# Reshaping a nanobody against a bacterial acylphosphatase

The starting design was a 114-residue nanobody that had no well-defined seat on its target, a bacterial acylphosphatase. Structures and outcomes alike were computed rather than measured, with each effect coming from a comparison of predicted interfaces.

Target sequence: MSRIMARVSGIVQGVGFRYFVIRKATAYGLRGYVRNCFDGDVEVEAEGDKLMLEQLIEDLGRGPICAKVKNVETEWFDDEKGYRTFTLET

Starting nanobody: QVQLVESGGGLVQAGGSLRLSCAASGSIEGIILWGWYRQAPGKQRELVAAIINGEKKLYADSVKGRFTLSRDNAKNTVYLQMNSLKPEDTAVYYCNVRAGGSYWGQGTQVTVSS

Predicted structure:
């Protein structure tokens, strides 16, 4: 399967972004985490079905209603780290 | 709480058509995925078709061009029109809704004879 590391910039903290990501990733059967970064970005690591990962990236570019996403920088990997669930990290 | 009821399965000859229905009852808010999975004996459950985020339709490569997914919001129902059926389409077809949780129907058998 596949894995991504994504960095989301813009107005993305304090707007429900992490819960938005958890809901989408869980619905798509993906595993990994989402967390707020010190610099105001949101970091997402997700693994699973490539088609579902592509859909998650699309969703990251939209965000929840109150978010204003400026950029989603994504790196793809051919391996999985072996996450069992999708979690919120601090 | 959501209940899903599938219907429309049955026995059909190769080349034939069936239309599956999945009616949802109860309150569903924030549907992320509503679609169909199938499981043939001895095989893993696989995605067939789904509506993603209420707008995008996604199809497995094995069914593209033959199966059509549609939604009737007034009836709270999703349909899978299956044309040009093949014996390898034989499976139990499960309706699935993913929102705050994951809800499954009981399954409906589709059998395609040669």
């Amino acid at each position: 399967m596949s894995r991504i590391m994504a960095r989301v910039s813009g107005i993305v903290q304090g707007v429900g972004f992490r819960y938005f990501v958890i809901r989408k990733a869980t619905a798509y059967g993906l595993r990994g985490y989402v967390r707020n970064c010190f610099d105001g970005d949101v970091e997402v690591e997700a693994e699973g079905d490539k088609l579902m990962l592509e859909q998650l990236i699309e969703d990251l570019g939209r965000g929840p209603i109150c978010a204003k996403v400026k950029n989603v920088e994504t790196e793809w990997f051919d391996d999985e780290k072996g996450y069992r669930t999708f979690t919120l990290e601090t | 709480q959501v209940q899903l009821v599938e219907s429309g399965g049955g026995l059909v000859q190769a080349g034939g058509s069936l239309r599956l229905s999945c009616a949802a009852s109860g309150s569903i808010e924030g549907i992320i995925l509503w679609g169909w999975y199938r499981q043939a004996p001895g095989k893993q459950r696989e995605l067939v078709a789904a509506i993603i985020n209420g707008e995008k339709k996604l199809y497995a490569d094995s069914v593209k061009g033959r199966f059509t997914l549609s939604r009737d919001n007034a009836k709270n129902t999703v349909y899978l029109q299956m044309n040009s059926l093949k014996p390898e389409d034989t499976a139990v077809y499960y309706c699935n809704v993913r929102a705050g949780g994951s809800y499954w129907g009981q399954g409906t058998q589709v059998t395609v004879s040669s």

Each variant was built on the best design so far and compared with it. Residues are numbered sequentially along each chain, not by an antibody scheme.

## I32E

The first swap put an acid in place of the binder's I32, a CDR1 residue with no assignable partner. Probably, I32E left the binder holding the target about as tightly as before. The placement remained uncertain, and the swap was not kept.

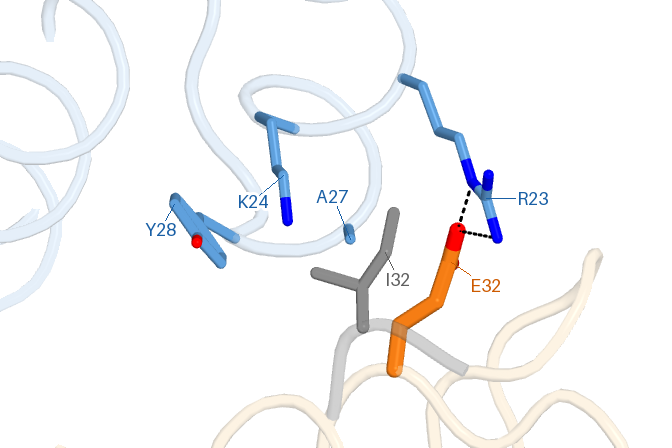
I32E near target R23, K24, A27 and Y28, with the old side chain gray, the new one orange and target residues blue. In every panel, a dashed line is a polar contact in that particular model; the discussion ignores those that don't recur across predictions.

## L58A

The binder's L58, in CDR2, also lacked known contacts when it was trimmed to alanine. This likely made a looser binder than the start. With neither version reliably docked, the loss could not be traced to a contact, and leucine stayed.

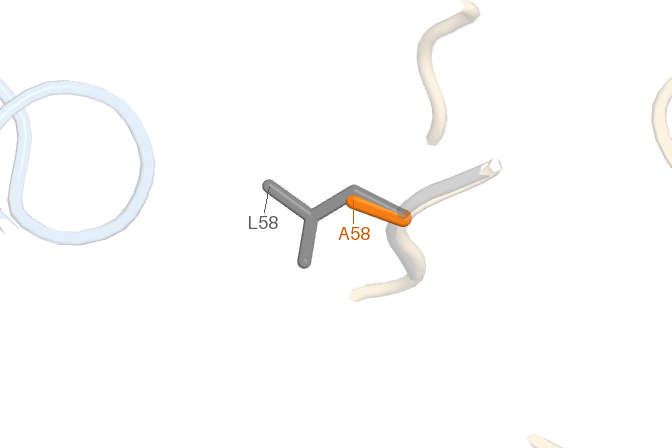
L58A, with the old binder laid onto the new pose and no target residue close enough to draw.

## E55D

This swap shortened the binder's E55 in CDR2 while preserving its charge. Predicted binding stayed about level. The nanobody still had no settled position, and glutamate was retained.

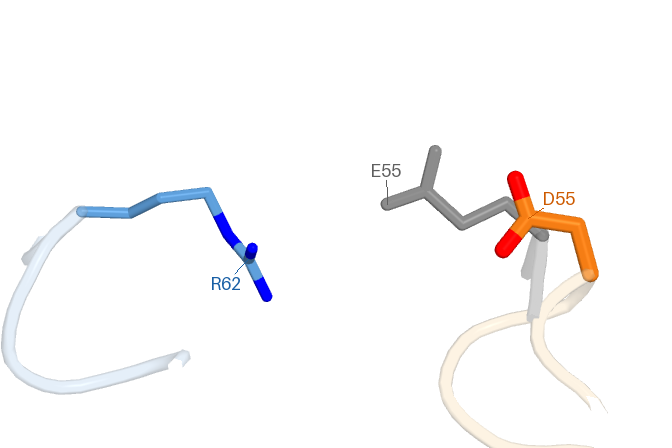
E55D, shown with target R62.

## K56I/G100S

Here the binder's K56 in CDR2 became isoleucine and its G100 in CDR3 became serine; neither had an established partner. Probably, the pair left the binder gripping less tightly. The docking stayed unresolved, the cost could not be divided between the swaps, and both were dropped.

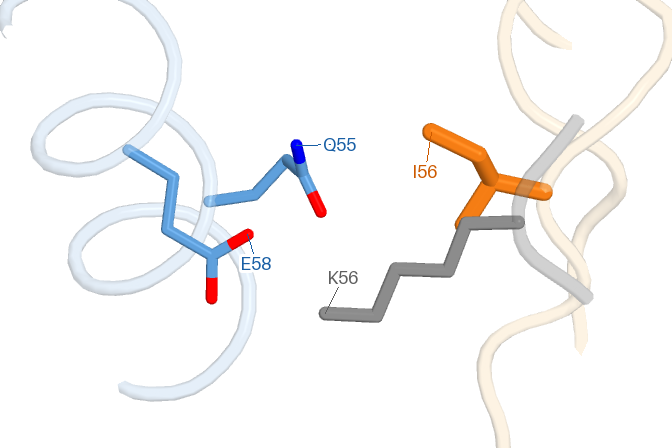
The K56I swap, shown with target Q55 and E58.

## K56S

The binder's K56 was next changed alone, to a small, neutral serine. K56S likely made the nanobody a weaker binder than the start. There was no trustworthy pose to inspect, but the result suggested that lysine's reach or charge was useful, and it stayed.

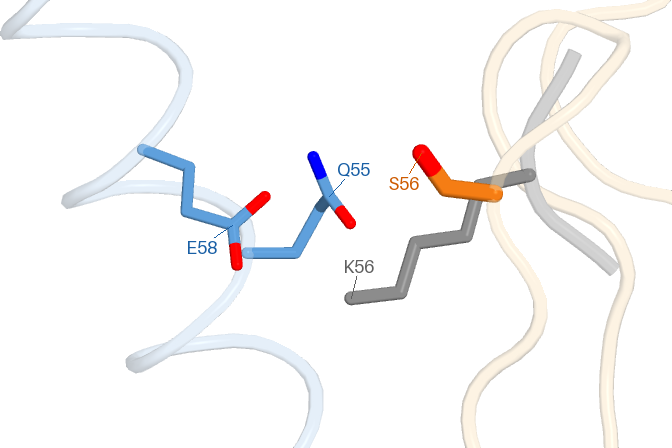
K56S, shown with target Q55 and E58.

## I32W

The binder's I32, still without a defined partner, was enlarged to tryptophan. Modelled binding dropped. The ring may have been hard to accommodate, although the uncertain placement could not confirm that, and the swap was discarded.

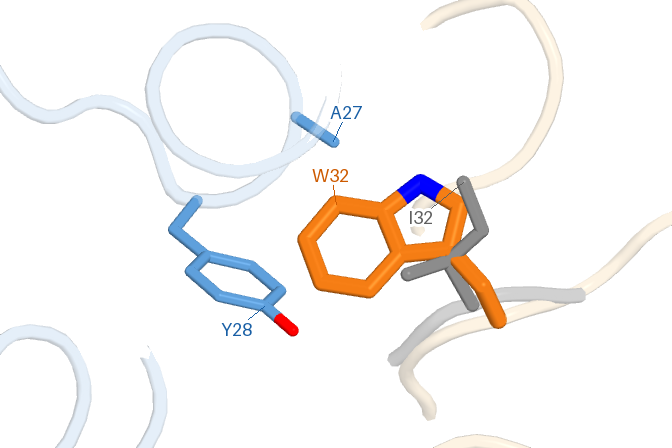
I32W near target A27 and Y28, with the old binder laid onto the new pose.

## I32R

The same binder position then received a long, positively charged arginine. Probably, I32R loosened the hold on the target. Again no clear pose emerged to explain it, and the starting design remained the best so far.

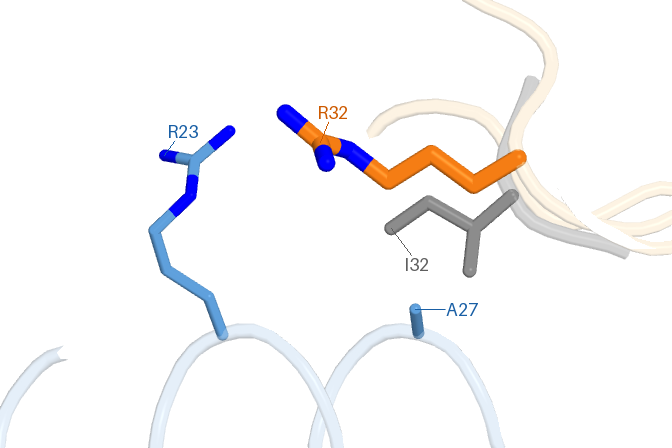
I32R near target R23 and A27, with the old binder laid onto the new pose.

## L33N

The neighboring L33 in the binder's CDR1, with no assignable contacts, became a polar asparagine. L33N likely made a tighter binder, and it was carried forward.

The nanobody now took up a defined position, with N33 hydrogen-bonded to the backbone of target A27, a helix residue. That bond may have helped fix the loop, or simply removing leucine may have let the surfaces meet.

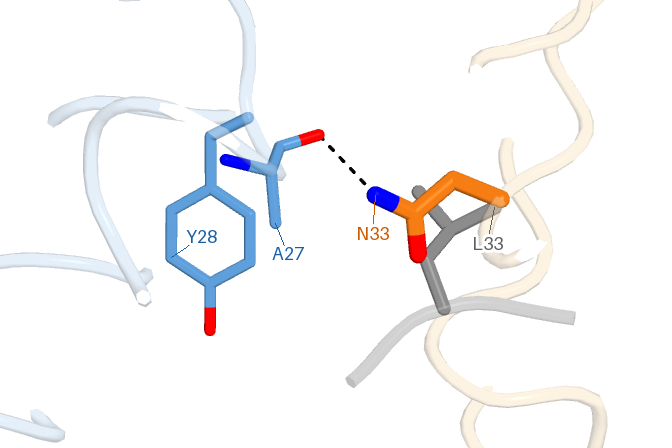
L33N, shown with target A27 and Y28.

## L58I/Y59Q

In the L33N design, the binder's L58 lay against target L51 and Q55, while its Y59 only grazed L51. They became isoleucine and glutamine, respectively. Predicted binding fell sharply.

The defined pose was lost as well. Isoleucine branches closer to the backbone than leucine and may have fitted the helical surface poorly, but losing the tyrosine ring could equally have been responsible. Neither swap was kept.

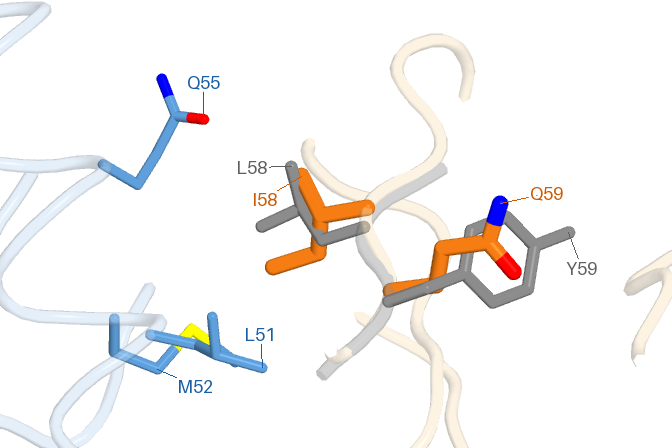
L58I/Y59Q, shown with target L51, M52 and Q55.

## N33V

The binder's N33, which bonded to the backbone of target A27, was changed to valine. Probably, this left the binder holding more tightly, and it became the best design so far.

V33 gave up the hydrogen bond and rested against target M52, so that bond was evidently dispensable. Both asparagine and valine are more compact than the original leucine, which suggested that a small side chain fitted here and that a nonpolar one better suited the methionine.

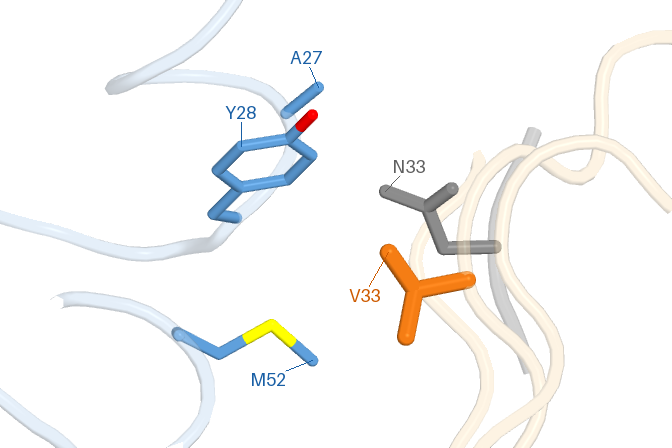
N33V, shown with target A27, Y28 and M52.

## R98I

The binder's R98 in CDR3 lay across target Y28 and G29, where a helix gives way to a loop. Replacing it with isoleucine likely made a far looser binder.

The complex no longer had a reliable arrangement. A short, branched hydrocarbon may have been unable to follow this surface as a long, flexible chain could, and the positive charge may also have mattered. Arginine stayed.

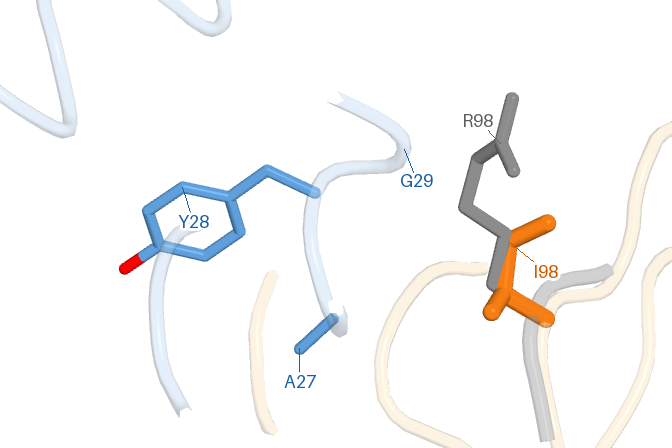
R98I near target A27, Y28 and G29, with the variant laid onto the earlier design's pose.

## I32D

With V33 in place, the binder's I32 touched target A27, and it was now changed to aspartate. Computed binding rose, and the swap was kept.

D32 still touched A27, while the binder's V33 gained contact with target Y28. No salt bridge appeared, so a shorter side chain may simply have let CDR1 settle closer. That would fit the predicted losses with tryptophan and arginine and the lack of change with glutamate, although those were tried before the binder had a defined pose.

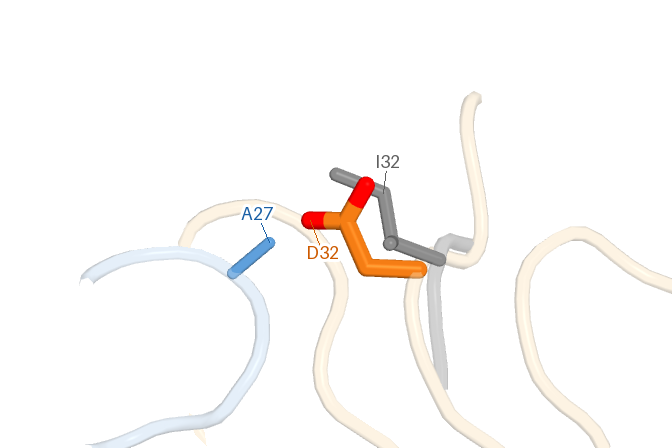
I32D, shown with target A27.

## K57P

The binder's K57 in CDR2 had no persistent partner on the target and was replaced by proline. Probably, K57P left the binder less tightly attached.

P57 made no lasting contact either, but the adjacent K56 lost its hydrogen bond and close fit with target Q55. Proline restricts the backbone and may have pulled this neighbor out of position. The swap was dropped.

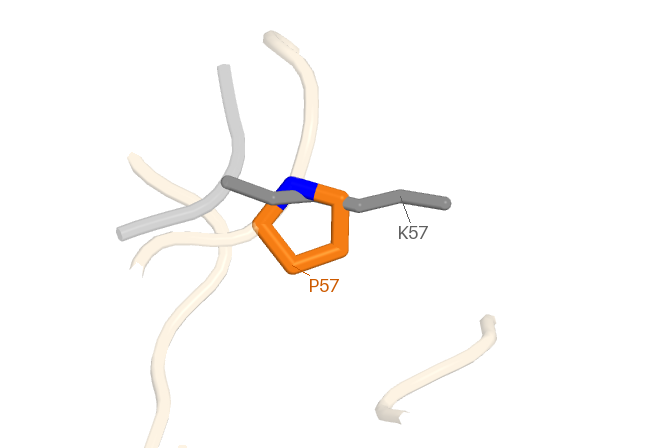
K57P, with no target residue close enough to draw.

## I52Y

The binder's I52 in CDR2 nestled among target Y28, M52 and Q55. Exchanging it for tyrosine likely made a much weaker binder.

Y52 touched and hydrogen-bonded to Q55 but no longer met Y28 or M52. The binder's N53 gained a hydrogen bond to target Y28, and its L58 reached target M52. However, binder K56 lost its contacts with target Q55 and its salt bridge to E58, and came near the like-charged R62. The ring seemed to have shifted CDR2 at a cost the new bonds could not repay, so isoleucine stayed.

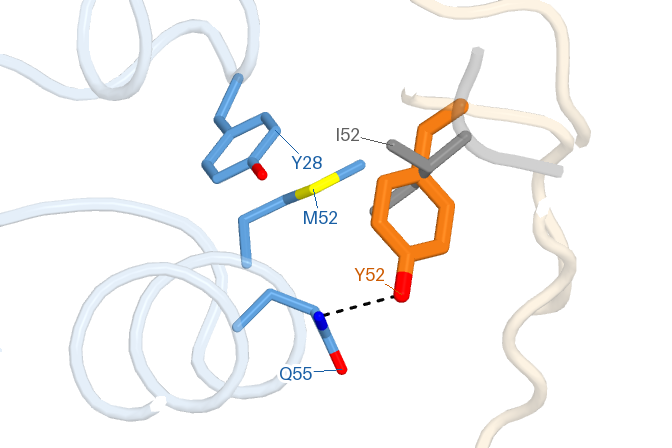
I52Y, shown with target Y28, M52 and Q55.

## K56R

The binder's K56 lay along target Q55, hydrogen-bonded to it and formed a salt bridge with target E58. When it became arginine, predicted binding dropped.

R56 kept the hydrogen bond and salt bridge but lost the snug fit against Q55 and brought its charge close to target R62. The binder's L58 also lost touch with target L51. Together with the serine result, this suggested that lysine was long enough to reach E58 without approaching R62. It was retained.

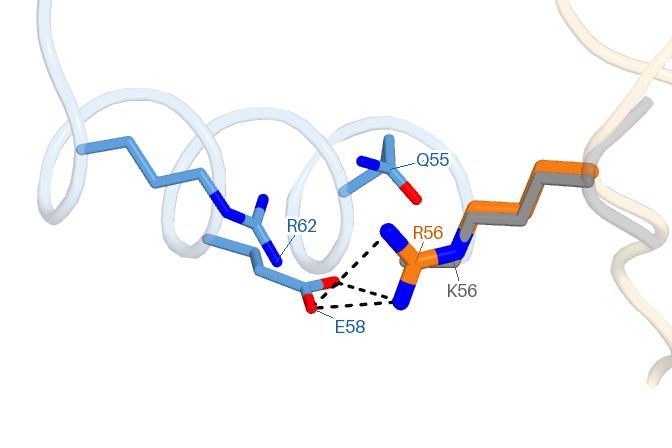
K56R, shown with target Q55, E58 and R62.

## I52L

The binder's I52, still against target Y28, M52 and Q55, was changed to its isomer leucine. Probably, the binder held just about as tightly.

L52 met the same partners, suggesting that size and nonpolar character mattered more here than branching. The swap was not adopted.

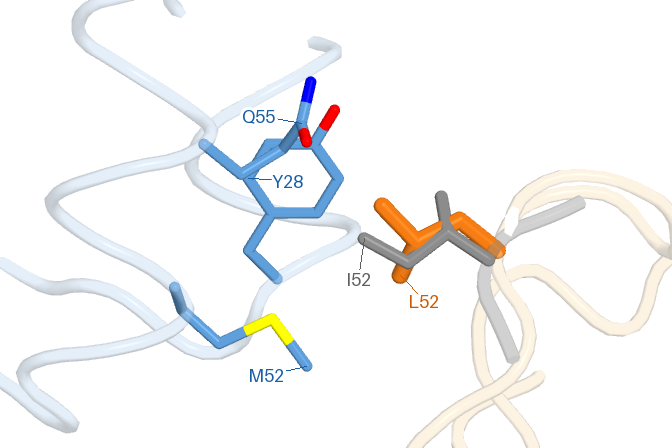
I52L, shown with target Y28, M52 and Q55.

## R98K

The binder's R98, lying over target Y28 and G29, was changed to lysine. R98K likely made a tighter binder and was carried forward.

K98 touched the same residues, so the contacts did not explain the gain. Lysine preserves the reach and charge that isoleucine lacked, and its slimmer tip may have fitted more easily than arginine's.

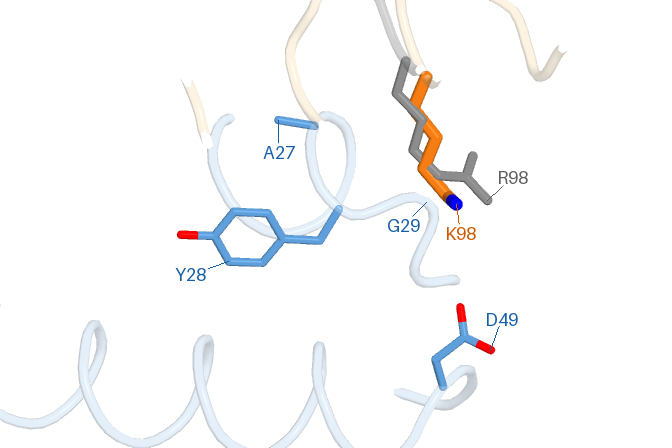
R98K, shown with target A27, Y28, G29 and D49.

## N53S/G54S

The binder's N53 and G54 in CDR2, neither in sustained contact with the target, both became serine. Modelled binding rose, and the pair was kept.

Neither serine acquired a lasting partner. Indeed, binder I52 lost touch with target Y28 and M52, and binder K56 no longer lay closely along target Q55, though its hydrogen bond survived. The contacts therefore did not account for the gain. A change in the loop's preferred shape was possible, but neither swap could be credited alone.

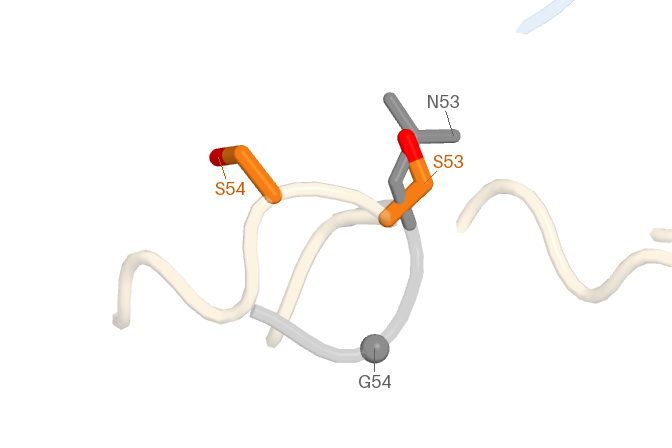
N53S/G54S, with no target residue close enough to draw.

## What this target wants from a binder

The best design overall carried I32D/L33V/N53S/G54S/R98K. It had a confidently modelled interface and was predicted to bind far better than the start.

Final nanobody: QVQLVESGGGLVQAGGSLRLSCAASGSIEGIDVWGWYRQAPGKQRELVAAIISSEKKLYADSVKGRFTLSRDNAKNTVYLQMNSLKPEDTAVYYCNVKAGGSYWGQGTQVTVSS

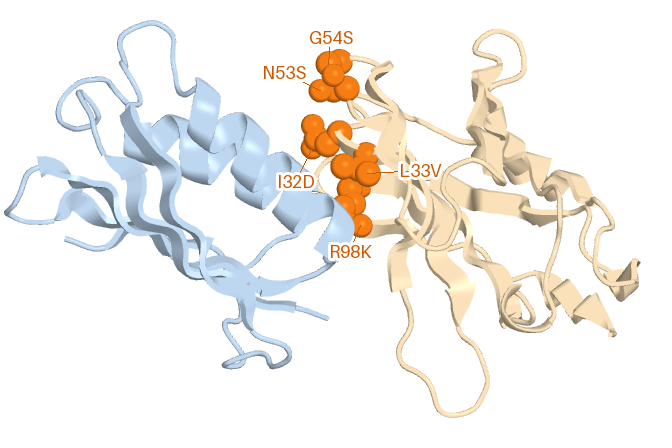
The final complex, with the target pale blue, the binder pale orange and side chains that differ from the start as orange spheres.

The predictions favored a binder covering the target's helical surface at A27, Y28, L51, M52, Q55 and E58, plus nearby loops. In CDR1, they favored short side chains: aspartate at 32 against target A27 and a small hydrophobe at 33 against target Y28 and M52. In CDR3, they favored a long, slim lysine at 98 over target Y28 and G29.

In CDR2, they favored isoleucine or leucine at 52 beside target Q55, serines together at 53 and 54, and leucine at 58 against target L51 and Q55. Lysine was preferred at 56, where it bonded to target Q55 and paired with E58.

The binder's framework also took part, though these positions were never varied. Its Y37 hydrogen-bonded to target D49, its Q44 bonded to the backbone of target M1, and its L47 lay against target D49, L51 and M52.

The predictions argued against bulky residues at binder positions 32 and 52, serine or arginine at 56, proline at 57, alanine at 58, isoleucine at 98, and the pairs K56I/G100S and L58I/Y59Q. Overall, they favored side chains of the appropriate size over extra hydrogen bonds, with positive charge able to reach target E58 while staying clear of R62.